Client: The target is an acyl carrier protein from an unclassified Streptomyces: MTMIANIDDLRAQIAGALEVEPEEVADEAHFTEELDFDSLMLLEVATRVEKKYGIPVDDVLVSGAQSLAELHAFVVSKTADESAA

The starting antibody Fv, numbered sequentially along each chain, is: VH: DVQLQESGPSLVKPSQTLSLTCSVTGDSITIDGLSWIRKFPGNRLEYMGYVRVDGKTYYNPSLKSRISITRDTSKNQYYLDLNSVTTEDTATYYCANLANSYWGQGTLVTVSA VL: DIVLTQSPATLSVTPGNSVSLSCRASQSIGIHLHWYQQKSHESPRLLIKFGDFLQSGIPSRFSGSGSGTDFTLSINSVETEDFGMYFCQQTHSRNLTFGGGTKLEIK

Predicted starting complex, target first:
Amino acid sequence: MTMIANIDDLRAQIAGALEVEPEEVADEAHFTEELDFDSLMLLEVATRVEKKYGIPVDDVLVSGAQSLAELHAFVVSKTADESAA
Amino acid sequence: DVQLQESGPSLVKPSQTLSLTCSVTGDSITIDGLSWIRKFPGNRLEYMGYVRVDGKTYYNPSLKSRISITRDTSKNQYYLDLNSVTTEDTATYYCANLANSYWGQGTLVTVSA
Amino acid sequence: DIVLTQSPATLSVTPGNSVSLSCRASQSIGIHLHWYQQKSHESPRLLIKFGDFLQSGIPSRFSGSGSGTDFTLSINSVETEDFGMYFCQQTHSRNLTFGGGTKLEIK
Repeated sequence: MTMIANIDDLRAQIAGALEVEPEEVADEAHFTEELDFDSLMLLEVATRVEKKYGIPVDDVLVSGAQSLAELHAFVVSKTADESAA
Repeated sequence: DVQLQESGPSLVKPSQTLSLTCSVTGDSITIDGLSWIRKFPGNRLEYMGYVRVDGKTYYNPSLKSRISITRDTSKNQYYLDLNSVTTEDTATYYCANLANSYWGQGTLVTVSA
Repeated sequence: DIVLTQSPATLSVTPGNSVSLSCRASQSIGIHLHWYQQKSHESPRLLIKFGDFLQSGIPSRFSGSGSGTDFTLSINSVETEDFGMYFCQQTHSRNLTFGGGTKLEIK
């Protein structure tokens, strides 16, 4: 079954990793330069994405996604690709 | 702001090991991983591999038997070792954090007898 | 390996005109295609992520489009500072690959 990633679900995952409220995670805010992500938070986000959507941690990390909008586009595309394969 | 800088020898003899260091300086933000990329004469770019912040690595299969990428988190340094080089390894070598688009300046390494 | 084929190899343009650069992947890569600019003696500069995400600090005359196998970088009203090499790069596979590049030069 293909999970269609909802941007607000991803916002909640990111907010959880940052220990902030979801409304503090703007769609275009840069993770490391605006939201003050460190390397462990980036790895935690990748781990949460793997658990929720089945996308390997390495694929998330190499994707280069550095905002909620980019991560959402990546997840939607990655889950569509894997469903078609 | 984060800065990456490659250092090491500019000339290496065939059959030796090419060893480079990438030094990360600037803000205290820890990058999530470090990649090595090289640019051959003729402008062809080749991804060599990465090391993650947790120490896990991935290597381009074409280099897998010759490459080692390591790090020293206490020094904020990352290392590339490429064994058994030939003249075909002559290239400009870059270290990069691709996720944030931080690139070093690149260092030309010539492999020549 | 996923092969990225860029065309044309060289594109000559008069400043003020618009151009499109092509990148074609040997298999579907979804949106996992990124565009870089590289000028002589400089490191690559990221322009576009994921096919169409314009990066901060990049002029709005740059745009990207495409998904699957066919991707385009467009530059509206080319300026003299835009001349140089352009590379596409894919992250669909962690064995990352780059295209062969397109040289944008003054006509």

Consultant: All structures and binding effects here are computed predictions, not experimental measurements.

Client: Light G30 grazes target S77 and D81. Is G30->F likely to hurt the interaction?

Consultant: Yes, it likely does. The complex can no longer be placed reliably, so new contacts are unknown. Perhaps this loop has no room for a ring.

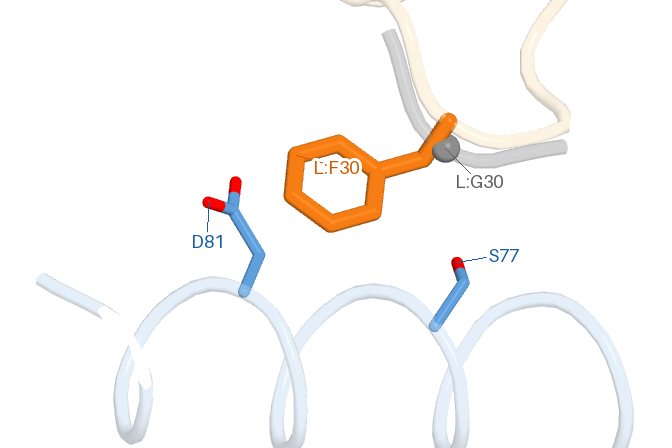
Light G30->F near target S77 and D81, with the old side chain gray, the new one orange and target residues blue. These views use one predicted model apiece and draw its polar contacts as dashes; the discussion ignores those that don't recur across predictions.

Client: Light K49 hydrogen-bonds to target G64's backbone and salt-bridges E70, while light H92's backbone bonds to target K78. Do K49->H and H92->E together tighten or loosen the modelled complex?

Consultant: They loosen it greatly, leaving no dependable pose. Histidine, shorter and mostly neutral, probably cannot replace lysine's salt bridge, though either edit could be responsible.

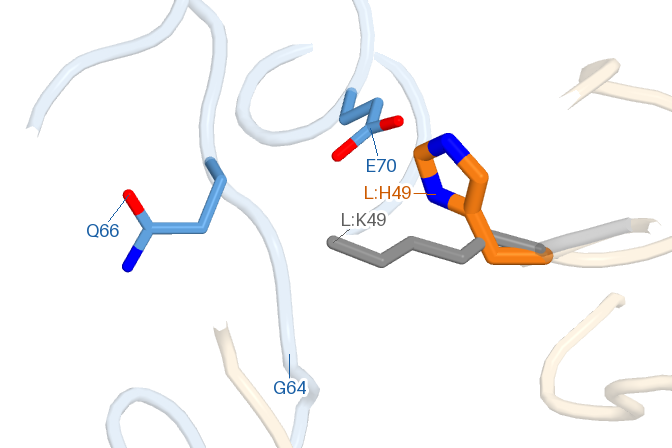
Light K49->H with target G64, Q66 and E70, the variant overlaid on the earlier pose.

Client: Heavy V53 rests against target S39 and L43. Light H32 meets target F74 and K78 and hydrogen-bonds to S77. With V53->F and H32->L, would the complex be more or less stable?

Consultant: More stable, as predicted, so this becomes the reference. Heavy F53 additionally reaches target L40, and light L32 nestles against target F74, S77 and K78. Both may suit these partly greasy helical surfaces, but their contributions aren't separated.

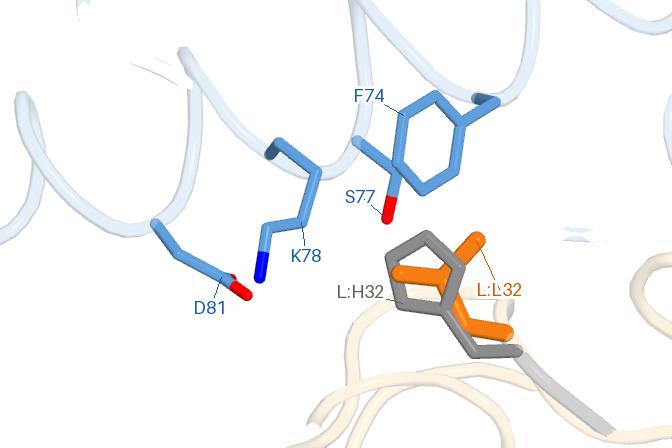
Light H32->L with target F74, S77, K78 and D81.

Client: After heavy F53->L, replacing that ring against target S39, L40 and L43, is binding more or less avid?

Consultant: Predicted binding looks unchanged, and the reference stays. Leucine only skims target S39, while light R94 gains a salt bridge to target D59. The ring's contacts seem dispensable or compensated.

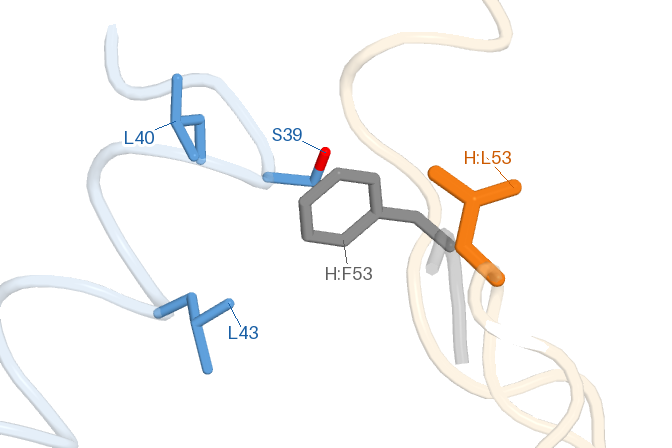
Heavy F53->L with target S39, L40 and L43.

Client: Heavy S101 has no lasting target contact. Is S101->G likely to hurt?

Consultant: No, it should help, and it joins the reference. Glycine makes no contact either, but heavy I31 gains target T32, F37 and D38, while heavy Y50 loses its hydrogen bond to target D58. Added loop freedom may let the binder settle differently.

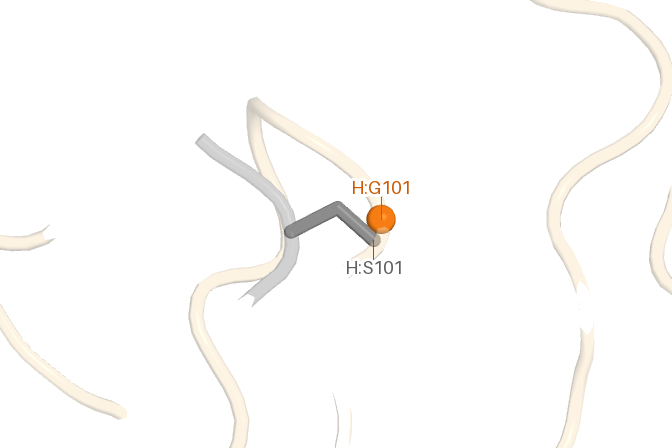
Heavy S101->G, with no target residue near enough to draw.

Client: Heavy D32 brushes target L42 and L61, and light S93 has no steady partner. Do D32->F and S93->T tighten or loosen the modelled complex?

Consultant: Neither, so they aren't kept. Heavy F32 lies against target S39, L42 and L61, and light T93 stays unengaged. Heavy I31 loses target T32, F37 and L42, possibly cancelling the gain.

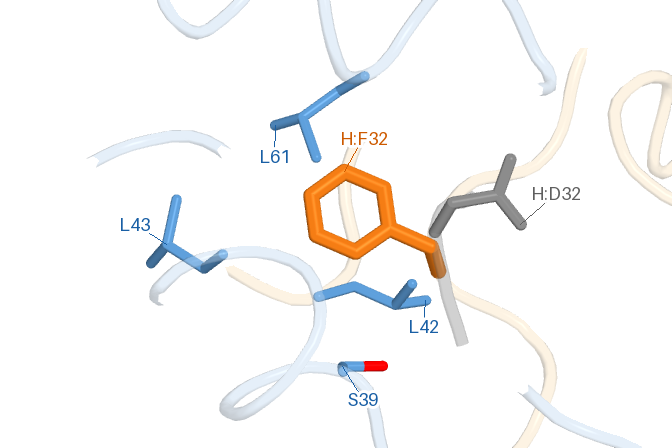
Heavy D32->F with target S39, L42, L43 and L61.

Client: Heavy I31 touches target T32, F37, D38 and L42. Heavy N100 hydrogen-bonds to target H30 and meets Q66, and light F53 covers target A69, E70 and A73. Would I31->D, N100->K and F53->V make the complex more or less stable?

Consultant: Less stable, by prediction. Heavy D31 keeps a backbone bond to target S39 but puts negative charge beside D38. Heavy K100 hardly reaches target T32, and light V53 disengages. Repulsion and lost packing could both contribute.

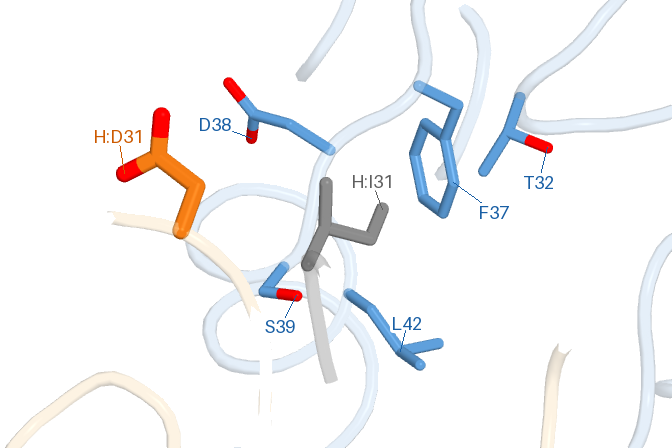
Heavy I31->D with target T32, F37, D38, S39 and L42.

Client: After heavy N100->T alone, replacing the partner of target H30 and Q66, is binding more or less avid?

Consultant: Less avid, the predictions suggest. The H30 bond disappears, threonine only grazes Q66, and heavy A99 loses Q66 too. Asparagine's amide seems to fit these polar loops better than threonine or lysine.

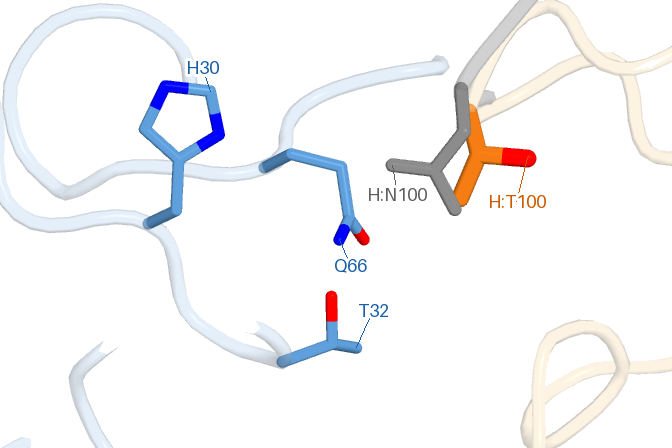
Heavy N100->T with target H30, T32 and Q66.

Client: Heavy D32 skims target L42 and L61, heavy F53 now meets target S39 and L43, and light L32 contacts target F74, S77 and K78. Is combining heavy D32->F, heavy F53->I and light L32->N likely to hurt?

Consultant: Yes, it likely is. Heavy F32 engages target L42 and L61, but heavy I53 retains only S39 and light N32 only F74. Since similar heavy edits were tolerated, I suspect the polar asparagine, without proof.

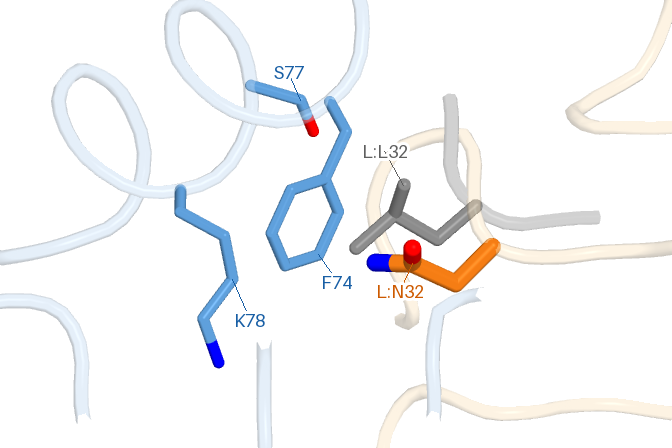
Light L32->N with target F74, S77 and K78.

Client: Heavy R52 salt-bridges target D58 and leans on L61, while light S28 grazes target D81. Do R52->Y and S28->N tighten or loosen the modelled complex?

Consultant: They loosen it. Tyrosine keeps L61 but cannot form the salt bridge, and light N28 remains peripheral. The missing charge pair is the likelier cause, though heavy I31 also loses contacts.

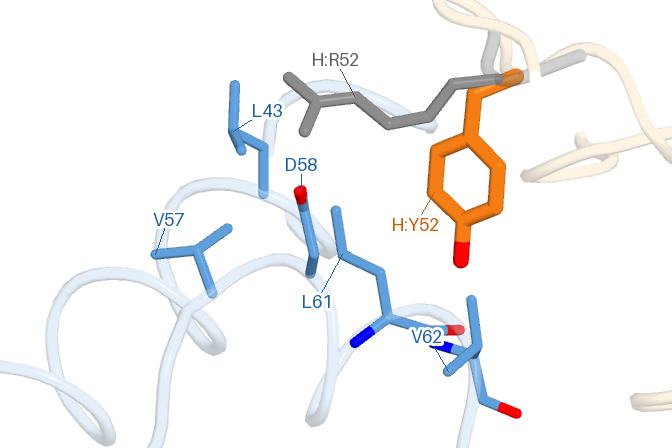
Heavy R52->Y with target L43, V57, D58, L61 and V62.

Client: With only S93->T, at that unengaged light position, would the complex be more or less stable?

Consultant: About equally stable in the prediction, so the reference stands. Threonine finds no steady partner either, which probably explains the tolerance.

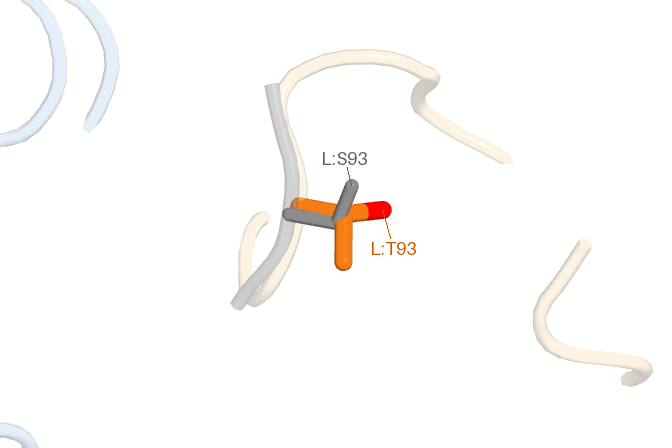
Light S93->T, with no target residue within drawing range.

Client: Light K49 still bonds to target G64's backbone and pairs with E70. After K49->Y, is binding more or less avid?

Consultant: Predicted binding is far less avid, with no trustworthy pose. Together with the histidine variant, this suggests that this framework position needs a long, positively charged side chain.

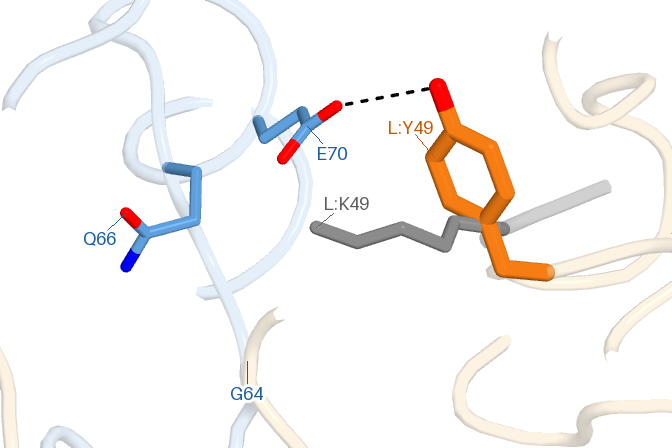
Light K49->Y with target G64, Q66 and E70.

Client: Light F50 spans target S63, G64, A65, E70 and F74. Is F50->V likely to hurt?

Consultant: Yes, the predicted loss is large. Valine manages only a glancing touch on target A73, and is presumably too small to fill the space between loop and helix.

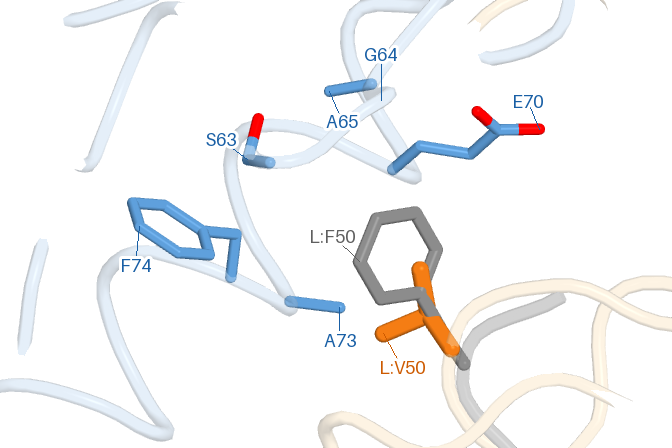
Light F50->V with target S63, G64, A65, E70, A73 and F74.

Client: Light F50 fills that space, light L32 meets target F74, S77 and K78, and light H92's backbone bonds to target K78. Do L32->W, F50->H and H92->Y tighten or loosen the modelled complex?

Consultant: They loosen it greatly, and the pose moves. Light W32 reaches target S63, E70, A73 and F74. Light H50 hydrogen-bonds to target E70 and the S63 and G64 backbone, and light Y92 adds a bond to target S77's backbone. These bonds apparently cannot repay the disrupted nonpolar fit, though no single edit can be blamed.

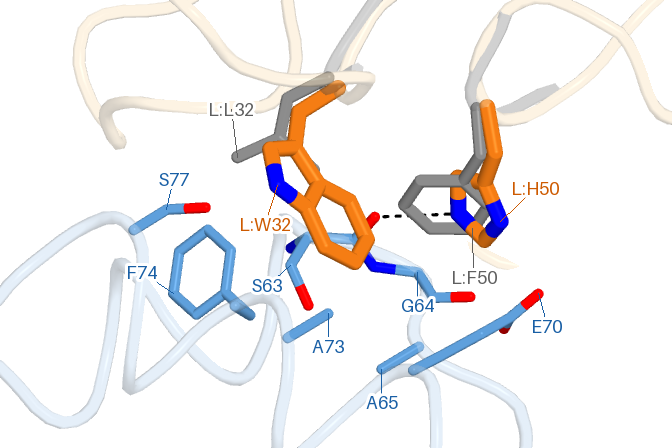
Light F50->H and L32->W with target S63, G64, A65, E70, A73, F74 and S77, the old binder overlaid on the new pose.

Client: Heavy L98 and light S93 lack steady contacts, and light T91 brushes target V62 and S63. Would L98->Q, T91->V and S93->T make the complex more or less stable?

Consultant: More stable, as computed, and all are kept. Light V91 settles against target S63, heavy Q98 grazes target V62, and light T93 skims target D59 and K78. Light H34 gains a bond to target S63's backbone, and heavy Y50 regains target D58. S93->T alone was neutral, so the other edits or the combination probably matter.

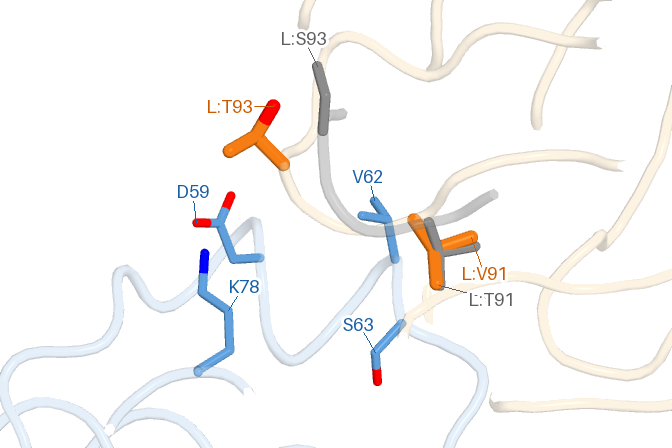
Light T91->V and S93->T with target D59, V62, S63 and K78.

Client: Which design is best overall?

Consultant: This last variant, predicted to bind far better than the start. It carries heavy V53->F, L98->Q and S101->G, with light H32->L, T91->V and S93->T: VH: DVQLQESGPSLVKPSQTLSLTCSVTGDSITIDGLSWIRKFPGNRLEYMGYVRFDGKTYYNPSLKSRISITRDTSKNQYYLDLNSVTTEDTATYYCANQANGYWGQGTLVTVSA VL: DIVLTQSPATLSVTPGNSVSLSCRASQSIGILLHWYQQKSHESPRLLIKFGDFLQSGIPSRFSGSGSGTDFTLSINSVETEDFGMYFCQQVHTRNLTFGGGTKLEIK

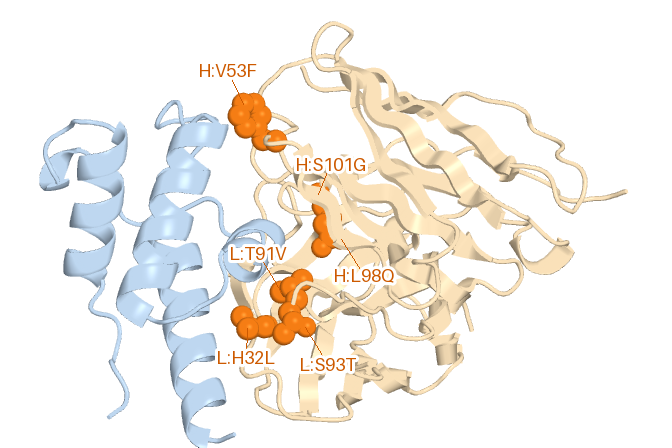
The final complex, with the target pale blue, the binder pale orange and changed side chains as orange spheres.

Client: What does this target want from a binder?

Consultant: The predictions most clearly favor lysine at light 49, facing target G64 and E70, and phenylalanine at light 50, against target S63, A65 and F74. They also favor glycine at light 30 and heavy 101, and asparagine at heavy 100, by target Q66.

Evidence from combined edits supports arginine at heavy 52 for target D58, and nonpolar side chains at heavy 31 and light 32, 53 and 91. Heavy 32, heavy 53 and light 93 seem more forgiving. Avoid removing the positive charges facing target E70 and D58, placing an acid beside target D38, adding bulk at light 30, or shrinking the ring at light 50.